Q: A leucine in one of the target's loops is touched by both chains of an antibody Fv. The target is a Ribonuclease R winged-helix domain-containing protein from Halobacteria.

Target sequence: MRKRANWMNEKDDIILELLQETGLALPVTPIHENLRLQGYDFTRRTVRRRLKRLESHGLVNSLLGEKGYYQISDIGEAYLIGDLDVSKLDSSEDSS

Starting antibody: VH: QITLKESGPTLVKPTQTLTLTCTFSGFSLSTKGYLMSWIRQPPGKALEWLASINYRDGKLYNPSLKSRLTVTKDTSKNQVVLTMTNMDPVDTATYYCARIRLPYSIYWGQGTLVTVSS VL: DIQMTQSPSSLSTSVGDRVTITCRASQDISNYLAWYQQKPGKAPKLLIYDASKLQSGVASRFSGSGSGTDFTFTISSLQPEDVATYFCQQFLIFLFTFGQGTKLEIK

Predicted starting complex, target first:
């Protein structure tokens, strides 16, 4: 069973699950719009903020920097299946 | 060199089940980042996305066809398989296998024409 | 879902002419649009991604522009080998949908 780090919330799970379900690297706007169609109402700005936080803790990788495509990392996948060492996540500072 | 090739029957009768196999080389489905897709094109009409499968068995289906579609994979054989039930003459199309990695990486098979008629 | 409508449905013009094809999305798709070329009996070939970026190995006579709902594909000087059907695809929303295509012929 996955356990969130102190800095994470349920929106991070939702974003990571979308990226895993597709297996694709996606920009912020496609991620936001597909989540909106699933009934989630958090904003595009929130999605961007969570992706940056997930990236800083190694749960997603940003492809080609400027293009802003995000892909779930091996650490992110380990987190989703409950196979992640939680201490690696708790060592990072919260930012908003 | 990346190649994809569709195989299966080219003629089926109405109500029969279609099974198509995509055999590929030059990459592995165990590597993340690739979405294997089945896309069809009726003669003279638009392409239509049917189903996709990723490295972790994540699946996406066209909602209008979902009850008729199953996509599976065999990573050890480098194969992706589409099953489509209850075929009808309107399903006559060229069926393509494709490997997708946005924004610009897409490889297509040659396509296989499947005709549905009695 | 997002409907993609192309104009014109067919076009006949001369070698050397400028060709313009348009694609309209039923909702704002930002720049998440691709253009494909499909020759008879062949699989589609990606020409333009992210509305305006040329795919590697594609001739510079092909270009794309637009954002939001209205997009334009241009061939600056038509060549004989450009006879094909051209179509757009949105990739904002899963089920990536395709335009119905524009058949390009040479007079």
């Amino acid at each position: 069973m996955r356990k969130r780090a102190n800095w994470m919330n349920e929106k991070d799970d939702i974003i990571l699950e979308l990226l895993q379900e597709t297996g694709l690297a996606l920009p912020v706007t496609p991620i936001h719009e597909n989540l909106r169609l699933q009934g989630y109402d958090f904003t595009r700005r929130t999605v961007r903020r969570r992706l940056k936080r997930l990236e800083s803790h190694g749960l997603v990788n940003s492809l080609l920097g400027e293009k802003g495509y995000y892909q779930i990392s091996d650490i992110g996948e380990a987190y989703l299946i409950g196979d992640l060492d939680v201490s690696k996540l708790d060592s990072s500072e919260d930012s908003s | 060199q990346i190649t994809l090739k569709e195989s299966g029957p080219t003629l089926v009768k109405p109500t029969q089940t279609l099974t198509l196999t995509c055999t590929f080389s030059g990459f592995s489905l165990s590597t993340k980042g690739y979405l294997m897709s089945w896309i069809r094109q009726p003669p003279g009409k638009a392409l239509e996305w049917l189903a996709s499968i990723n490295y972790r068995d994540g699946k996406l289906y066209n909602p209008s066809l979902k009850s008729r579609l199953t996509v599976t994979k065999d990573t050890s054989k480098n194969q992706v398989v589409l099953t489509m039930t209850n075929m009808d003459p309107v399903d006559t199309a060229t069926y393509y296998c494709a490997r997708i990695r946005l924004p610009y990486s897409i490889y297509w098979g040659q396509g296989t024409l499947v005709t549905v008629s009695s | 879902d997002i409907q993609m409508t192309q104009s014109p449905s067919s076009l006949s013009t001369s070698v050397g002419d400028r060709v313009t094809i348009t694609c309209r999305a039923s909702q704002d798709i930002s720049n998440y649009l691709a253009w494909y070329q499909q020759k008879p009996g062949k699989a589609p070939k990606l020409l333009i991604y992210d509305a305006s970026k040329l795919q590697s190995g594609v001739a510079s006579r092909f270009s794309g522009s637009g954002s939001g709902t209205d997009f334009t594909f241009t061939i600056s000087s038509l060549q004989p080998e450009d006879v094909a059907t051209y179509f757009c695809q949105q990739f904002l929303i899963f089920l990536f949908t395709f335009g119905q295509g524009t058949k390009l012929e040479i007079k």

How do the two meet?

A: All structures and binding effects here are predicted by computation, not measured in a laboratory. Numbering runs sequentially along each chain; antibody residues carry HC (heavy chain) or LC (light chain), and unmarked residues are the target's. That leucine, L24, touches HC L35, HC L102 and LC F94. Around it, the HC reaches the acidic D74 and E77, while the LC lies along the helix bearing E33, N34 and L37.

Q: One mutant has HC K to E at position 32 and HC N to E at position 54. The lysine touches Q71 and forms salt bridges with D74 and E77. The asparagine hydrogen-bonds to the Q20 and E21 backbone and touches T22 and G23. Is predicted binding stronger or weaker?

A: Much weaker, so the starting design remains the incumbent. No reliable bound arrangement emerges. Reversing the charge beside D74 and E77 plausibly causes repulsion, though either glutamate could contribute.

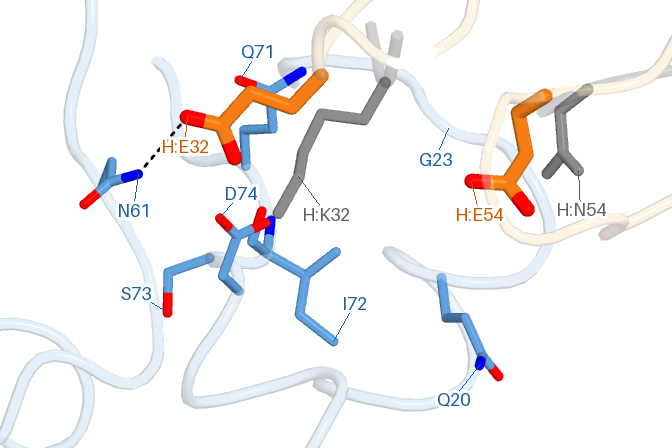
HC K to E at position 32 and HC N to E at position 54, with old side chains gray, new ones orange, and target residues including Q20, G23, Q71 and D74 blue. These views use one predicted model apiece and draw its polar contacts as dashes; the discussion ignores those that don't recur across predictions.

Q: Take LC I to T at position 93 and LC F to L at position 94. The isoleucine touches E33, N34 and L37; the phenylalanine touches T22, L24, L26 and N34, with a backbone hydrogen bond to N34. Will the target be bound less tightly?

A: No, more tightly by prediction, and both replacements enter the incumbent. LC T93 touches only L37. LC L94 keeps T22, L24, L26 and the backbone bond, and LC Q27 gains a hydrogen bond to E33. Smaller side chains may sit more comfortably against the helix, but this pair cannot show which matters.

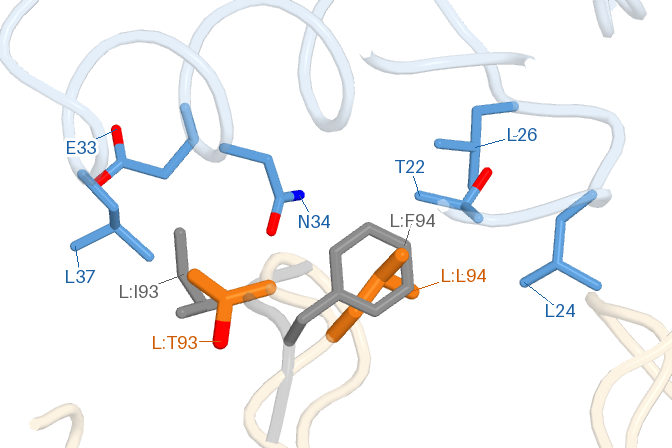
LC I to T at position 93 and LC F to L at position 94, with L24, L26, N34 and L37.

Q: What's the likely effect of HC L to H at position 35 with HC L to W at position 102? Both leucines touch L24, and the first also touches T22.

A: Likely a loss in binding, so neither is kept. HC H35 still meets L24, but HC W102 only grazes L24 and A25. Although LC D50 gains a hydrogen bond to Y69, the backbone bond between HC G33 and G23 disappears. L24 may prefer aliphatic neighbours.

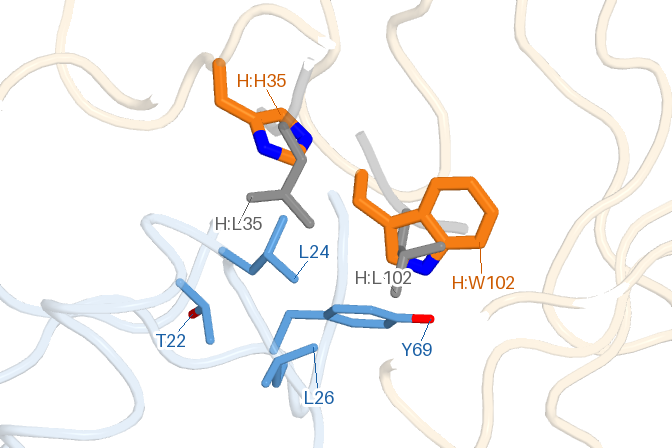
HC L to H at position 35 and HC L to W at position 102, with T22, L24, L26 and Y69.

Q: HC R101 only brushes L24, while HC L102 rests against it. What consequence does HC R to M at position 101 have, alongside HC L to W at position 102?

A: Predicted binding becomes weaker, and the incumbent stays. HC M101 finds no lasting contact, and HC W102 again skims L24 and A25. Hydrogen bonds from HC K32 to the I72 backbone and from LC Q27 to E33 are lost. The bulky tryptophan is the shared suspect, though it is not isolated.

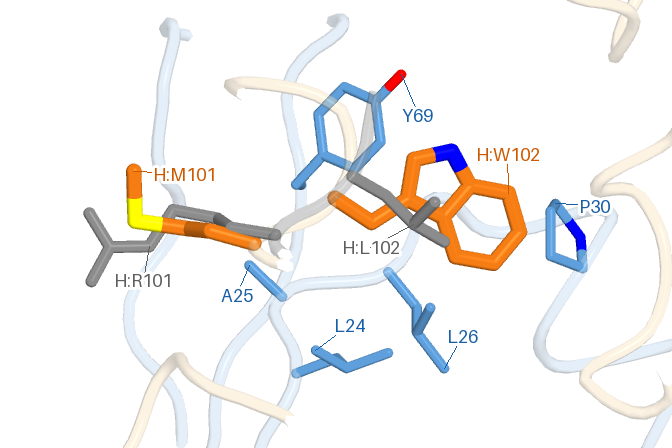
HC R to M at position 101 and HC L to W at position 102, with L24, A25 and Y69.

Q: HC G33 bonds to G23, backbone to backbone. LC L94 touches T22, L24 and L26, and its backbone bonds to N34. What would you expect from HC G to H at position 33 with LC L to M at position 94?

A: They probably weaken binding, and both are dropped. HC H33 touches I72 but lacks the G23 bond, and HC K32 loses its hold on Q71 and I72. LC M94 trades packing against L26 for N34. A side chain in place of glycine may disturb the close backbone approach, though the methionine could also cost something.

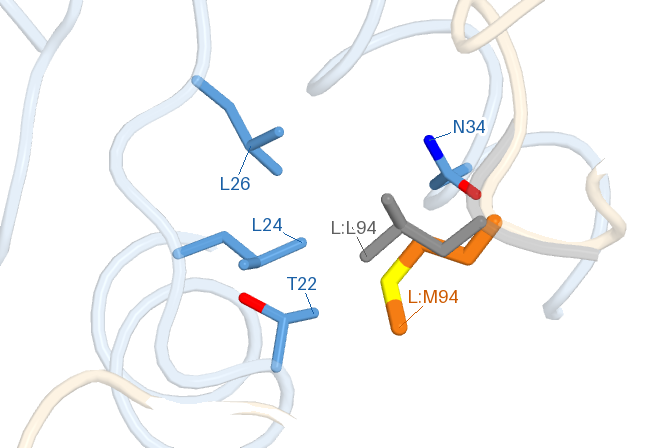
LC L to M at position 94, with T22, L24, L26 and N34.

Q: HC Y55 touches G23 and hydrogen-bonds to E77, while LC Q27 hydrogen-bonds to E33. Would HC Y to S at position 55 with LC Q to R at position 27 bind differently from the incumbent?

A: No, essentially no differently in the prediction, so the incumbent stands. HC S55 has no stable contact. LC R27 forms a salt bridge with E33 but sits near the positive R36. Gains and losses may cancel, or neither position may matter much.

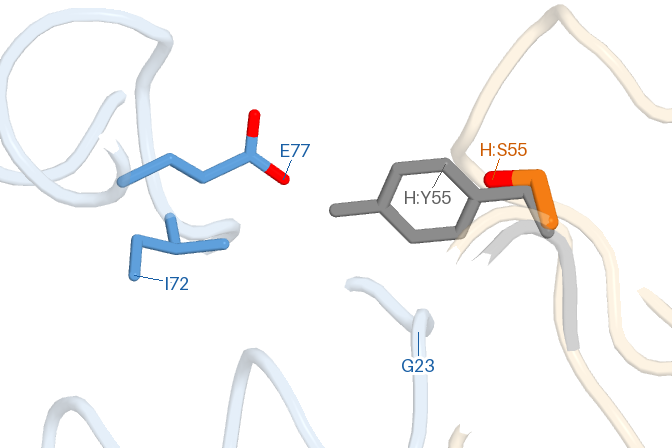
HC Y to S at position 55, with G23, I72 and E77.

Q: Consider HC L to I at position 35 and LC L to V at position 92. HC L35 touches T22 and L24; LC L92 touches T29, P30 and E33, and its backbone bonds to N34. Stronger or weaker?

A: Stronger, as modelled, and this mutant becomes the incumbent. HC I35 keeps L24, and LC V92 keeps P30, E33 and the N34 bond. Their contacts with T22 and T29 go, as does the bond from LC Q27 to E33, so the contacts don't explain the gain.

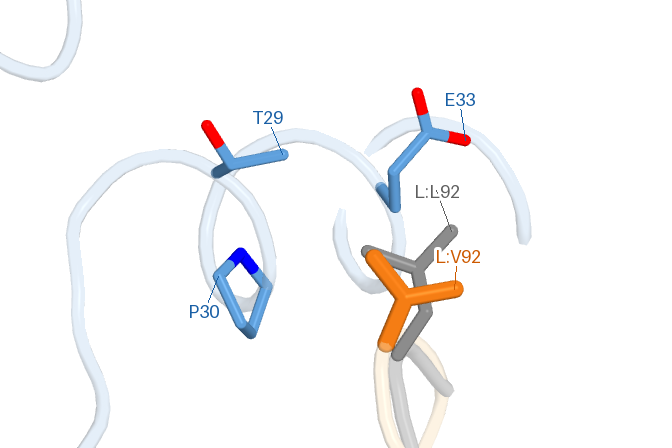
LC L to V at position 92, with T29, P30 and E33.

Q: HC L102 still leans on L24. Will the target be bound less tightly after HC L to Y at position 102 alone?

A: Yes, less tightly by prediction, so leucine stays. HC Y102 reaches L24, L26, P27, P30 and Y69, while LC V92 loses P30. Touching more residues need not help: like tryptophan, tyrosine may be too bulky to fit here without disturbing its neighbours.

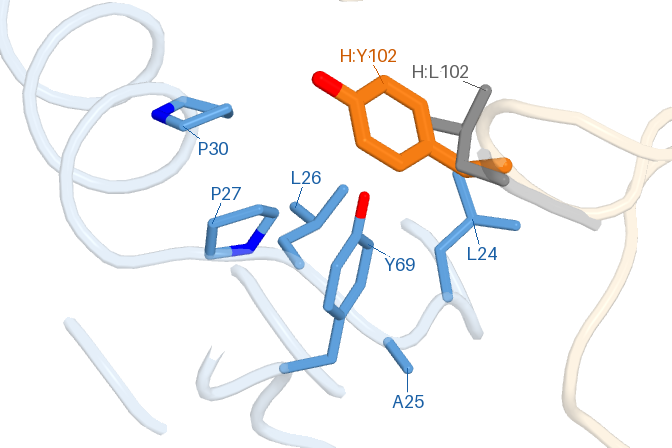
HC L to Y at position 102, with L24, L26, P27, P30 and Y69.

Q: In the incumbent, HC N54 hydrogen-bonds to the E21 and T22 backbone and touches T22 and G23. What's the likely effect of HC N to S at position 54?

A: Likely a gain in binding, and serine is carried forward. HC S54 keeps the E21 bond and the T22 packing, and LC L94 now also presses against N34. A shorter hydrogen-bond donor may let the antibody settle against this backbone with less strain.

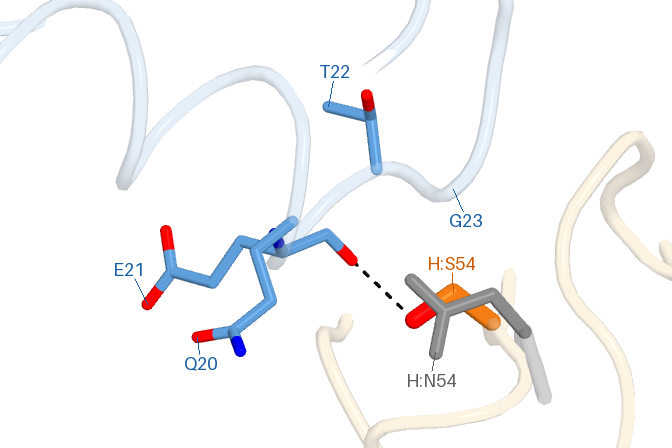
HC N to S at position 54, with Q20, E21, T22 and G23.

Q: LC K53 has no persistent contact with the target. What consequence does LC K to R at position 53 have?

A: Essentially none; predicted binding is unchanged, and lysine stays. LC R53 reaches K67, but both are positive, so repulsion may offset the added packing.

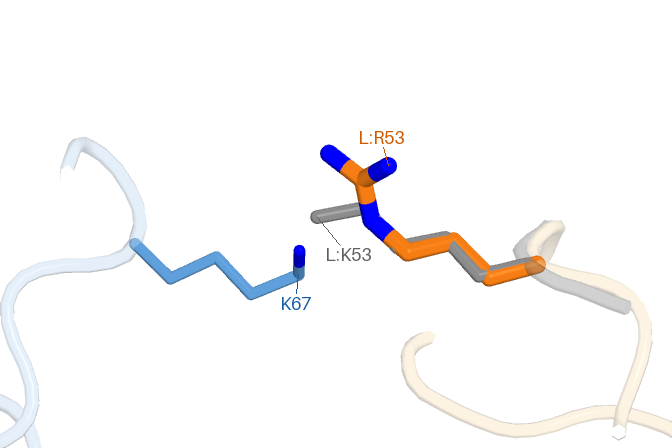
LC K to R at position 53, with K67.

Q: LC V92 touches P30 and E33, and its backbone bonds to N34. What would you expect LC V to I at position 92 to do to binding?

A: Probably nothing, so valine remains. LC I92 keeps those contacts and adds T29, which seems to be worth little.

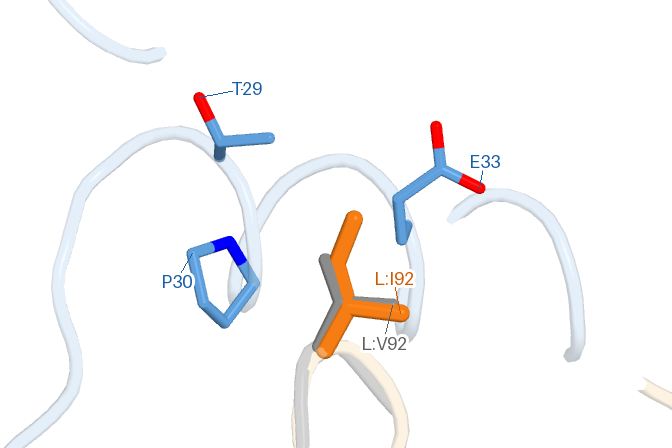
LC V to I at position 92, with T29, P30 and E33.

Q: LC L94 sits among T22, L24, L26 and N34, with its backbone bonded to N34. Would LC L to F at position 94, restoring the starting residue, bind differently from the incumbent?

A: Yes, more weakly in the prediction, so leucine is retained. LC F94 keeps every contact and adds L18, so lost contacts aren't the cause; the ring may crowd the site. This suggests leucine contributed to the earlier gain alongside LC T93.

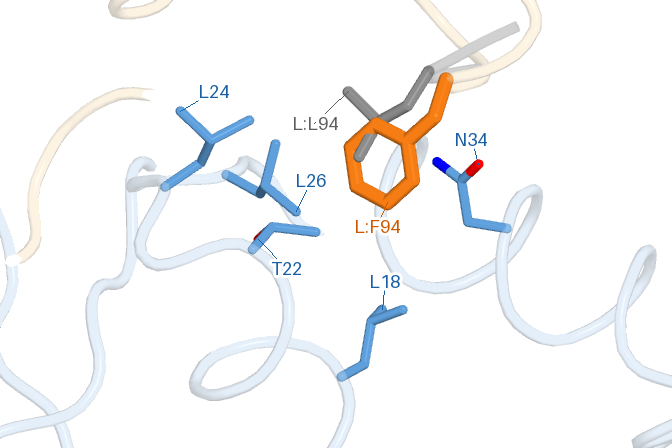
LC L to F at position 94, with L18, T22, L24, L26 and N34.

Q: LC V to L at position 92 also restores a starting residue, where valine meets P30 and E33 and bonds to N34. Stronger or weaker?

A: Neither; predicted binding is about equal, and the incumbent holds. LC L92 regains T29 and keeps the rest. Since valine, isoleucine and leucine perform alike here, HC I35 is the likelier source of the earlier paired gain.

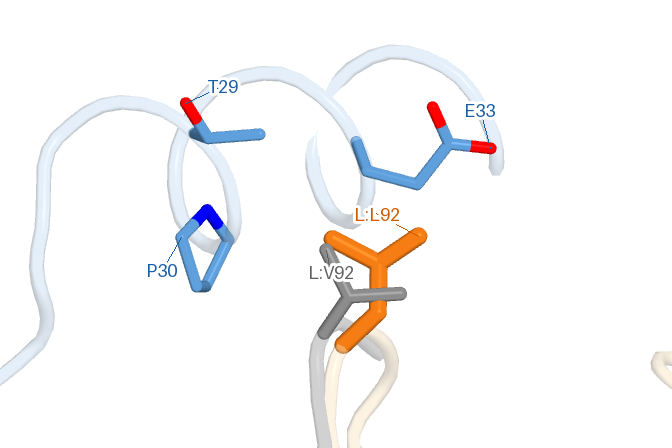
LC V to L at position 92, with T29, P30 and E33.

Q: LC L95 lies against L37. Will the target be bound less tightly after LC L to Q at position 95?

A: No, about equally tightly as computed, and the replacement isn't adopted. LC Q95 still touches L37, perhaps because its methylene groups can stand in for leucine.

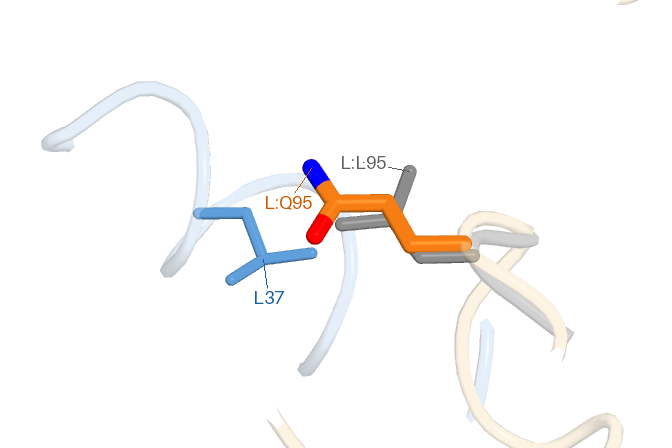
LC L to Q at position 95, with L37.

Q: HC Y55 touches G23 and E77, hydrogen-bonding to the latter, and HC P103 rests on Y69. What's the likely effect of HC Y to W at position 55 with HC P to L at position 103?

A: Likely a loss in binding, so neither is kept. HC W55 keeps G23 but bonds to the Q20 backbone instead of E77. HC L103 moves to L26 and P30, while HC L102 picks up Y69. The salt bridge from HC K32 to E77 disappears, along with the bond from LC D50 to Y69 and the contact of HC R56 with Q20. Those losses may explain the result, but neither replacement can be singled out.

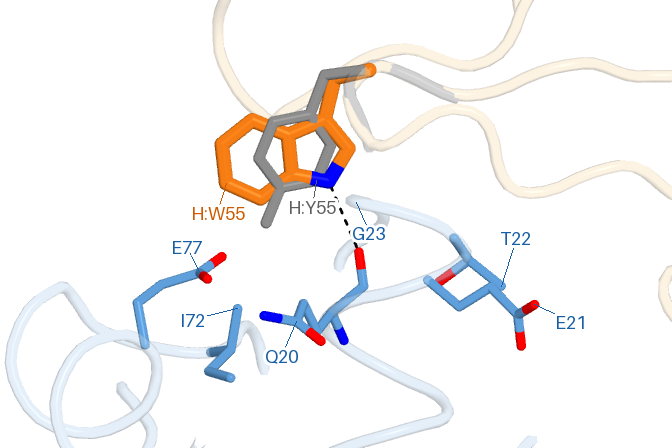
HC Y to W at position 55, with Q20, G23 and E77.

Q: Which design comes out best overall?

A: The incumbent carrying HC I35, HC S54, LC V92, LC T93 and LC L94, which is predicted to bind far better than the start.

Its sequence: VH: QITLKESGPTLVKPTQTLTLTCTFSGFSLSTKGYIMSWIRQPPGKALEWLASISYRDGKLYNPSLKSRLTVTKDTSKNQVVLTMTNMDPVDTATYYCARIRLPYSIYWGQGTLVTVSS VL: DIQMTQSPSSLSTSVGDRVTITCRASQDISNYLAWYQQKPGKAPKLLIYDASKLQSGVASRFSGSGSGTDFTFTISSLQPEDVATYFCQQFVTLLFTFGQGTKLEIK

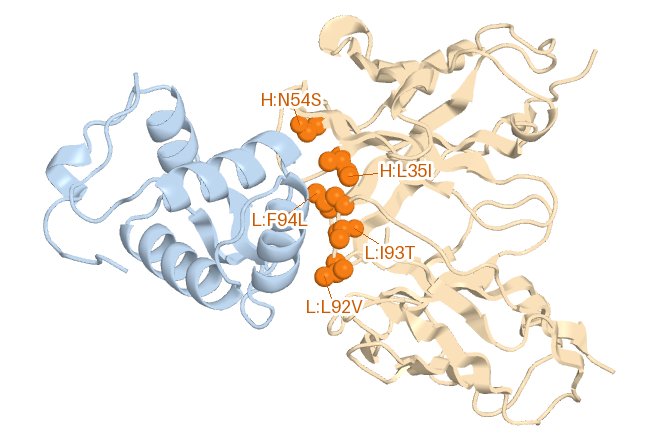
The whole final complex, with the target pale blue, the binder pale orange, and side chains that differ from the start as orange spheres.

Q: What does this target want from a binder?

A: The predictions favor medium-sized aliphatic side chains around L24: isoleucine at HC 35 and leucine at HC 102 and LC 94. Along the backbone from E21 to G23, they favor a small hydrogen-bond donor at HC 54 and probably glycine at HC 33. They also lean toward keeping the positive HC K32 facing D74 and E77, and HC P103 against Y69, though the evidence for HC 32, 33, 35 and 103 comes from paired replacements.

Along the helix, the favored design keeps backbone bonds from LC 92 and LC 94 to N34. LC 92 accepts valine, isoleucine or leucine, and LC 95 tolerates glutamine. The predictions argue against aromatic rings at HC 102 or LC 94, even when they add contacts, and against placing glutamates together at HC 32 and HC 54.